The target, a DUF1330 domain-containing protein from Bacteroidota, poses a problem of mixed chemistry. Its site joins a helical face, where small alanines lie among leucine, methionine and glutamates, to a strand bearing an arginine. A nanobody must cover the nonpolar parts while accommodating both kinds of charge. Every structure and every effect on binding described here comes from computation, not experiment.

Target sequence: MVTITQFVYVKPGKEEIFQQFESLVLPLIPQYNGKLLLRLRTGPEQLIEGDLEAPYEVHLVSFESEADLAAYMADQTREQNLYLKEESILKVMTVRQP

Starting nanobody, the first lead: QVQLVESGGGLVQAGGSLRLSCAASGSFGSILAMGWYRQAPGKQREVVATSYKNGGTNYADSVKGRFTISRDNDKNTVDLQMNNLKPEDTADYYCRAYLWNRYGILEEYWGQGTQVTVSS

This is the structural model for those sequences.
């Protein structure tokens, strides 16, 4: 089992495009033996301390294996819609739990 | 830092073969996946083939049976053998790698691309 936390940073004014991308790709997760365990919206008001900017969303996701995670990331439907990600997302920091 | 360098592209007649190679250099930890993507003029980029950490592979339907992905862990390369090439395979081909760094953070790298042109 692999569990990841994703810190998602969205370009100002592109939140609707980001949500469009998420609506297409998050439903794919179960097809690859994954589970979206938590999806949180955050913002600058939720940042109490630290050197990183507050992300726009935080996702906690699990997959049964790293191969499942890799297959999700290479999914053809997801790849066909990467232009939405590129237009809306500044960066995603993906951290694997030990 | 990791760099991906592609080679093996060129001009080939329909029905011919080409072998693309992608070499990874630099300091890297565990590789999650390496693969090949392509983009034809005026079309969206698409995944062609992926090689996973556990030895598994996946192919786009349009290339199944014609293309074979293989990895050489000693040379840190991933190759794409392309047989029975068709004009619709004409595209820029890109190597992509996902890897975990020493802090458990996912990193993504792209190569510069190599052009494949298939003439009739």
């Amino acid at each position: 089992m692999v569990t990841i936390t994703q810190f998602v940073y969205v370009k100002p004014g592109k939140e609707e495009i980001f949500q469009q991308f998420e609506s297409l790709v998050l439903p794919l997760i179960p097809q690859y033996n994954g589970k979206l365990l938590l999806r949180l919206r955050t913002g600058p008001e939720q940042l109490i301390e630290g050197d990183l900017e507050a992300p726009y969303e935080v996702h906690l996701v699990s997959f049964e294996s790293e191969a499942d995670l890799a297959a999700y990331m290479a999914d053809q439907t997801r790849e066909q819609n990467l232009y939405l990600k590129e237009e809306s997302i500044l960066k995603v920091m993906t951290v694997r739990q030990p | 830092q990791v760099q991906l360098v592609e080679s093996g592209g060129g001009l080939v007649q329909a029905g011919g073969s080409l072998r693309l190679s992608c070499a990874a250099s630099g300091s890297f930890g565990s590789i999650l996946a390496m693969g090949w993507y392509r983009q034809a003029p005026g079309k969206q980029r698409e995944v062609v083939a992926t090689s996973y950490k556990n030895g598994g592979t996946n192919y786009a339907d349009s290339v199944k049976g014609r293309f074979t992905i293989s990895r050489d862990n000693d040379k840190n390369t991933v190759d794409l053998q392309m047989n029975n090439l068709k004009p619709e395979d004409t595209a820029d081909y890109y190597c992509r790698a996902y890897l975990w760094n020493r802090y458990g953070i996912l990193e993504e790298y792209w190569g510069q691309g190599t052009q494949v042109t298939v003439s009739s």

Numbering runs sequentially along each chain rather than by an antibody scheme. All changes are to the binder.

Trial 1 puts valine in place of Leu32, which rests on target Glu66, Leu69 and Ala70, and tyrosine in place of Asn54, which grazes target Ala67. Is this variant predicted to bind more strongly?

Result: No, it appears far weaker, and no reliable complex emerges. Valine may fall short of the helix, or tyrosine may crowd it.

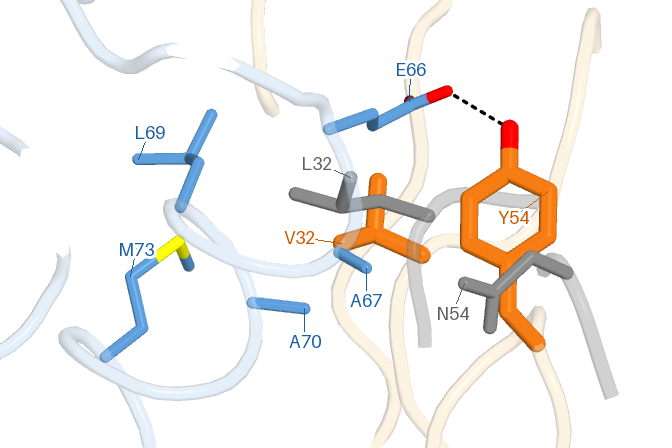
Valine replacing Leu32 and tyrosine replacing Asn54 near target Glu66, Ala67 and Ala70, with old side chains gray, new ones orange and the target blue. Here and below, any dashes link polar atoms that lie close in one sampled model; the discussion ignores those that don't recur across predictions.

Trial 2 puts alanine in place of Leu32, histidine in place of Tyr52 and asparagine in place of Ile105. The originals cover target Glu66, Leu69 and Ala70; Ala70 and Ala71; and Met93, respectively. Keep or toss?

Result: Toss; predicted binding falls steeply and the docking is uncertain. Each change gives up nonpolar surface, a plausible shared cost.

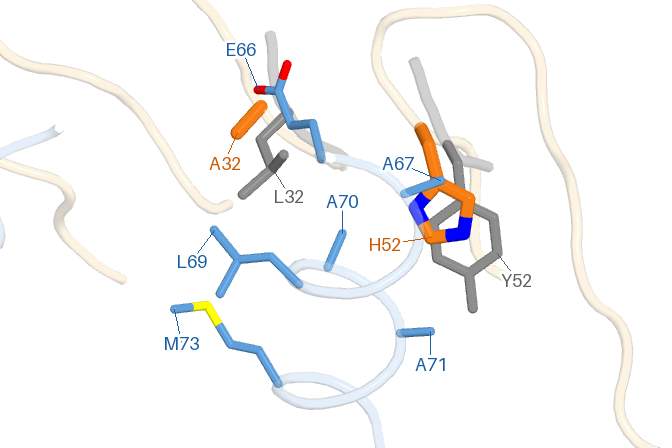
Histidine replacing Tyr52 and alanine replacing Leu32 near target Leu69, Ala70 and Ala71.

Trial 3 puts phenylalanine in place of Thr50, threonine in place of Trp100 and leucine in place of Ile105. Thr50 touches target Ala74, and Ile105 target Met93. Trp100 hydrogen-bonds to target Glu66 and lies against Leu69, Thr94 and Arg96. Is this predicted to be the better binder?

Result: No, it is predicted far worse, without a dependable pose. Threonine probably cannot span helix and strand as tryptophan does, though the other changes may contribute.

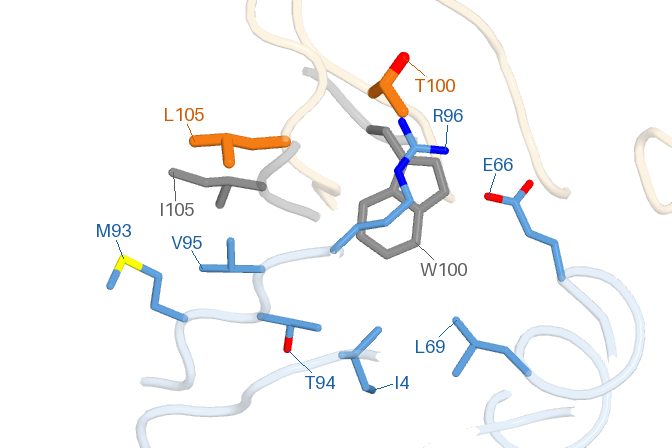
Threonine replacing Trp100 and leucine replacing Ile105, overlaid on the lead's pose near target Glu66, Met93 and Arg96.

Trial 4 puts alanine in place of Leu32 and phenylalanine in place of Trp100, both of which touch target Glu66 and Leu69. Would dropping this variant mean missing a better binder?

Result: No; expected binding declines sharply, and its placement is unresolved. Phenylalanine lacks tryptophan's hydrogen-bond donor, and alanine likely leaves a gap in the same patch.

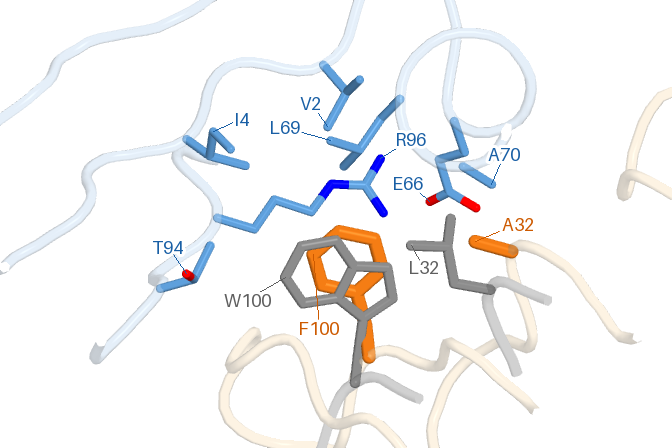
Phenylalanine replacing Trp100 and alanine replacing Leu32 near target Glu66 and Leu69.

Trial 5 puts isoleucine in place of Leu32, on target Glu66, Leu69 and Ala70, and threonine in place of Tyr98, on target Met73. Is stronger binding predicted?

Result: Yes, it appears stronger and becomes the current lead. Ile32 retains Glu66 and Ala70, while Thr98 makes no lasting contact. Binder Gln44 gains a hydrogen bond to the backbone of target Gln80, and binder Tyr37 loses its bond to Glu79. The nanobody may sit differently, but the contacts do not explain the gain.

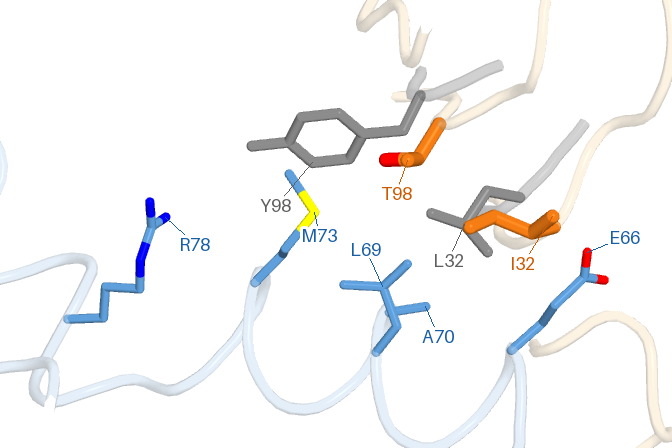
Isoleucine replacing Leu32 and threonine replacing Tyr98 near target Glu66, Ala70 and Met73.

Trial 6 puts isoleucine in place of Asn54, beside target Ala67, and tyrosine in place of Trp100, which meets target Glu66, Leu69 and Arg96. Keep or toss?

Result: Toss; computed binding is far worse, with no trustworthy arrangement. Tyrosine can donate a hydrogen bond, but perhaps not with tryptophan's geometry. Isoleucine could also be responsible.

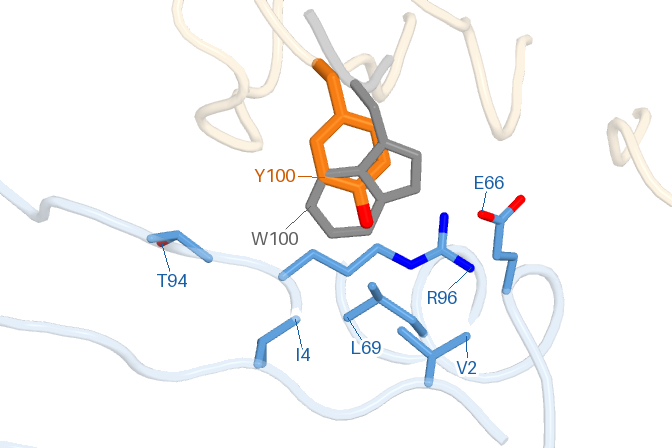
Tyrosine replacing Trp100 near target Glu66, Leu69 and Arg96.

Trial 7 puts tryptophan in place of the binder's Arg96, which pairs with target Glu79, and glycine in place of Trp100, between helix and strand. Is this predicted to be the better binder?

Result: No, it is predicted much worse and finds no convincing pose. Removing a salt bridge and a large packing surface together probably leaves too little anchorage.

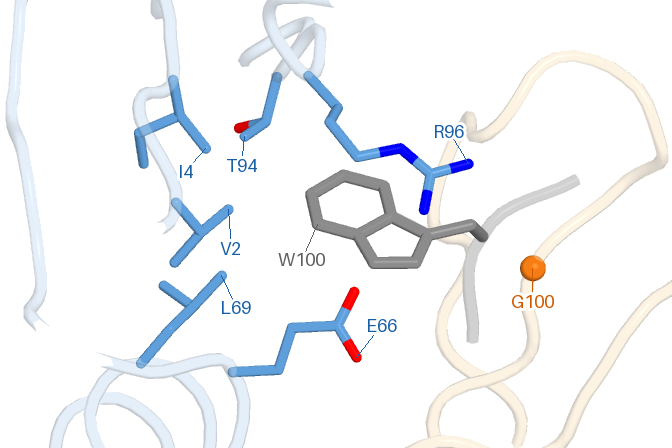
Glycine replacing Trp100, overlaid on the lead's pose near target Glu66, Leu69 and Arg96.

Trial 8 puts leucine in place of Ile32, on target Glu66 and Ala70, and aspartate in place of Asn54, which brushes target Ala67. Would discarding it forfeit a better binder?

Result: No; predicted binding declines. Leu32 regains Leu69 and Asp54 still brushes Ala67, so the contacts do not explain the loss. With trial 5, this hints that isoleucine fits better, although neither trial isolates it.

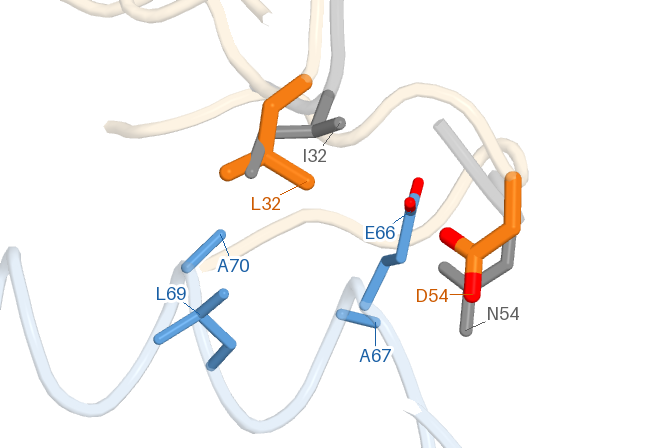
Leucine replacing Ile32 and aspartate replacing Asn54 near target Glu66, Ala67 and Leu69.

Trial 9 puts isoleucine in place of Ala33, serine in place of Thr98 and valine in place of Ile105. Ala33 grazes target Ala70, Thr98 has no regular partner, and Ile105 rests on target Met93. Is stronger binding predicted?

Result: No, it appears far weaker. Ile33 presses on Ala70 and Met73, Ser98 skims Met73, and Val105 only skims the strand. The framework trades hydrogen bonds to the Gln76 and Gln80 backbones for contacts with Glu79. Bulk at 33 may displace the binder while valine loosens its grip.

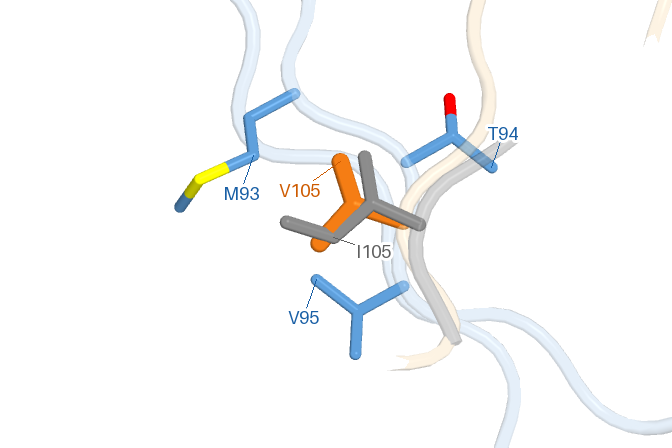
Valine replacing Ile105 near target Met93, Thr94 and Val95.

Trial 10 puts phenylalanine in place of Ile32, glutamate in place of Tyr52 and arginine in place of Asn54. Together the originals touch target Glu66, Ala67, Ala70 and Ala71. Keep or toss?

Result: Toss; modelled binding worsens greatly. Phe32 adds Leu69, but Glu52 approaches the like-charged Glu66, and Arg54 finds no stable partner. Binder Trp100 and Gln44 lose their hydrogen bonds. Charge repulsion is a likely contributor.

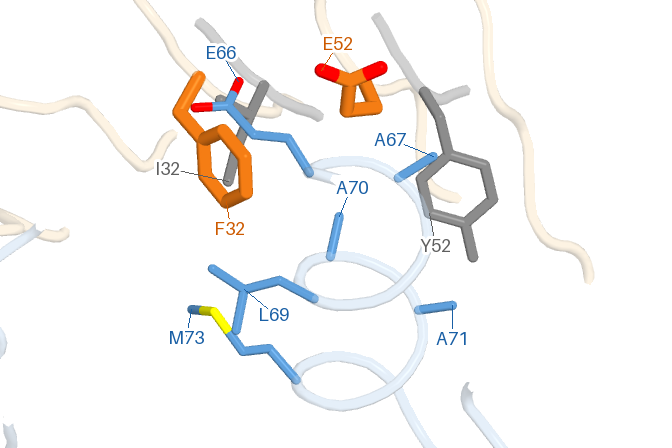
Glutamate replacing Tyr52 and phenylalanine replacing Ile32 near target Glu66, Ala67 and Ala70.

Trial 11 puts tryptophan in place of Tyr52, which covers target Ala67, Ala70 and Ala71, and asparagine in place of binder Arg96, the partner of target Glu79. Is this predicted to be the better binder?

Result: No, it is predicted far worse. Trp52 reaches only Ala71, Asn96 forms no persistent contact, and binder Val47 loses its backbone bond to Gln76. These losses apparently outweigh new packing on target Met73 and Ile4.

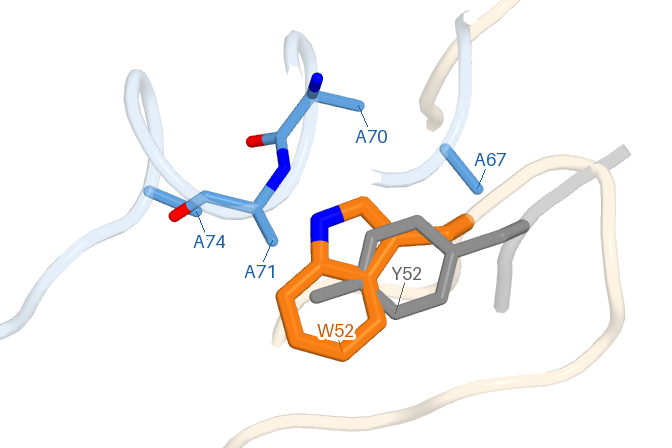
Tryptophan replacing Tyr52 near target Ala67, Ala70 and Ala71.

Trial 12 puts arginine in place of Ser30, glycine in place of Ala33 and aspartate in place of Gly104. Ser30 has no fixed partner, Ala33 grazes target Ala70, and Gly104 bonds backbone to backbone with target Arg96. Would dropping this variant mean missing a better binder?

Result: Yes; it is predicted to bind better and becomes the current lead. Asp104 keeps the backbone bond and adds packing and a salt bridge with target Arg96, although Arg30 brings positive charge nearby. Binder Ile32 now reaches Leu69, and Trp100 reaches Ile4. Either the charge pair or a closer approach allowed by Gly33 could help.

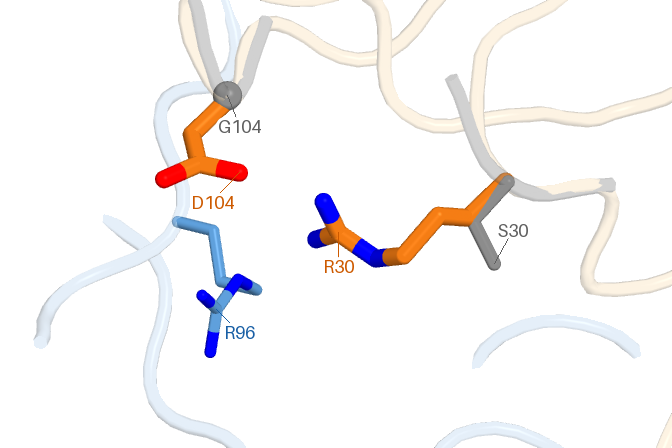
Aspartate replacing Gly104 and arginine replacing Ser30 near target Arg96.

Trial 13 puts isoleucine in place of Tyr52, over the three target alanines, and glycine in place of Asp104, paired with target Arg96. Is stronger binding predicted?

Result: No, it appears weaker. Ile52 touches the same alanines, but Gly104 retains only the backbone bond. Binder Ile32, Gln44 and Arg45 lose contacts with Leu69, Gln80 and Glu79, respectively. A flat ring may seat the binder better, though the missing aspartate clouds that inference.

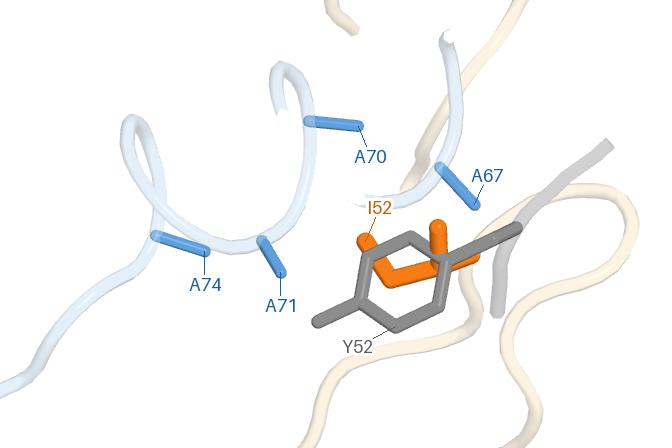
Isoleucine replacing Tyr52 near target Ala67, Ala70 and Ala71.

Trial 14 puts arginine in place of Ile32, tryptophan in place of Tyr52 and threonine in place of Asn54. The originals line the target helix from Glu66 to Ala71. Keep or toss?

Result: Toss; predicted binding drops heavily, and no credible complex forms. Arginine may bury charge against Leu69 and Ala70, and tryptophan may be too bulky.

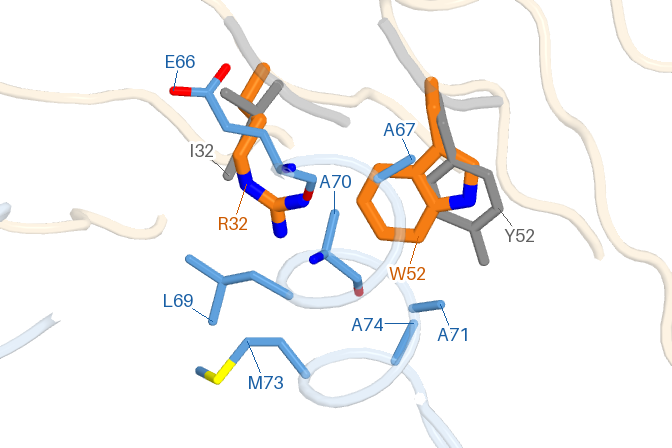
Tryptophan replacing Tyr52 and arginine replacing Ile32, overlaid on the lead's pose near target Leu69, Ala70 and Ala71.

Trial 15 puts aspartate in place of Asn54, against target Ala67, and arginine in place of Tyr103, which has no consistent target contact. Is this predicted to be the better binder?

Result: Yes, it is predicted better and becomes the current lead. Asp54 still rests on Ala67 and Arg103 remains unengaged, so the contacts offer no explanation. Aspartate also appeared in the weaker variant of trial 8, and cannot simply take the credit.

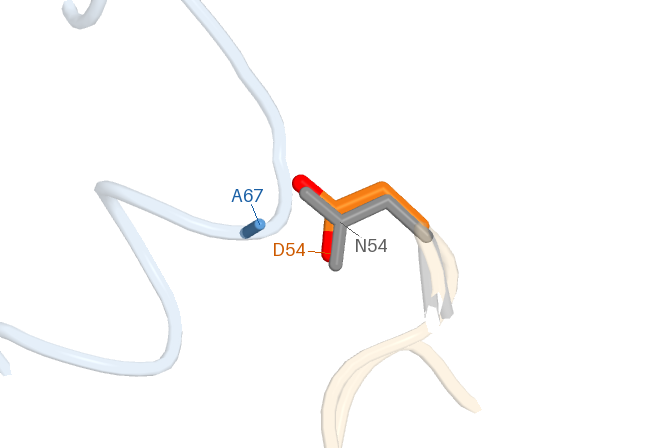
Aspartate replacing Asn54 beside target Ala67.

Trial 16 puts serine in place of Arg30, which now pairs with target Glu66 while lying near target Arg96, and glycine in place of Asp104, that arginine's partner. Would discarding it forfeit a better binder?

Result: No; predicted binding is about the same, and the current lead stays. Both salt bridges vanish, but the backbone bond survives. Relief of the repulsion between arginines may compensate. This suggests that Gly33 mattered in trial 12 and the tyrosine in trial 13, without proving either.

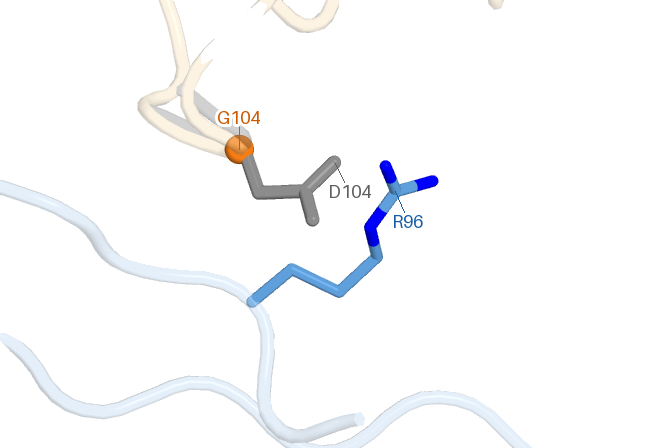
Glycine replacing Asp104 beside target Arg96.

The best design is that of trial 15, which carries Arg30, Ile32, Gly33, Asp54, Thr98, Arg103 and Asp104. Its interface is confidently modelled, and it is predicted to bind far better than the start.

Final sequence: QVQLVESGGGLVQAGGSLRLSCAASGSFGRIIGMGWYRQAPGKQREVVATSYKDGGTNYADSVKGRFTISRDNDKNTVDLQMNNLKPEDTADYYCRATLWNRRDILEEYWGQGTQVTVSS

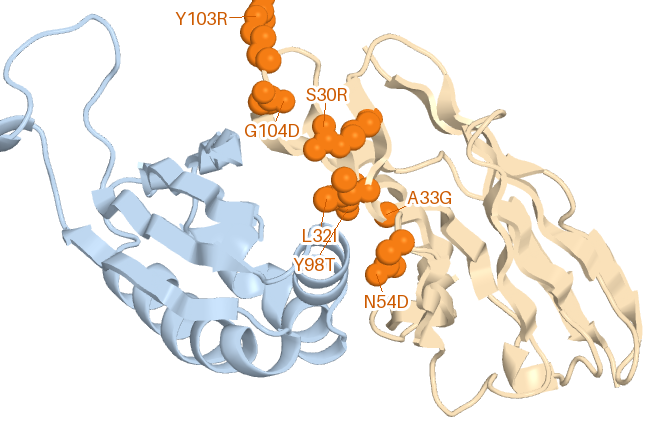
The final complex, with the target pale blue, the binder pale orange and side chains that differ from the start as orange spheres.

Because changes always came in groups, what this target wants is an inference. On the helix, the predictions favor isoleucine at binder position 32, little or no side chain at 33, and tyrosine at 52 over the alanines, with Lys53 pairing with target Glu66. They favor tryptophan at 100, bridging helix and strand; every variant lacking it loses a reliable pose. Along the strand, binder Ile105 covers Met93, while positions 104 and 106 make backbone bonds to target Arg96 and Thr94.

The favored designs also retain binder Arg96, finally bonded to the Met73 backbone, and framework Gln44, Arg45 and Val47, which hold target Gln80, Glu79 and Gln76. The charges at 30 and 104 appear dispensable as a pair. The predictions disfavor shrinking or charging position 32, enlarging 33, shortening 105, and putting tryptophan or glutamate at 52.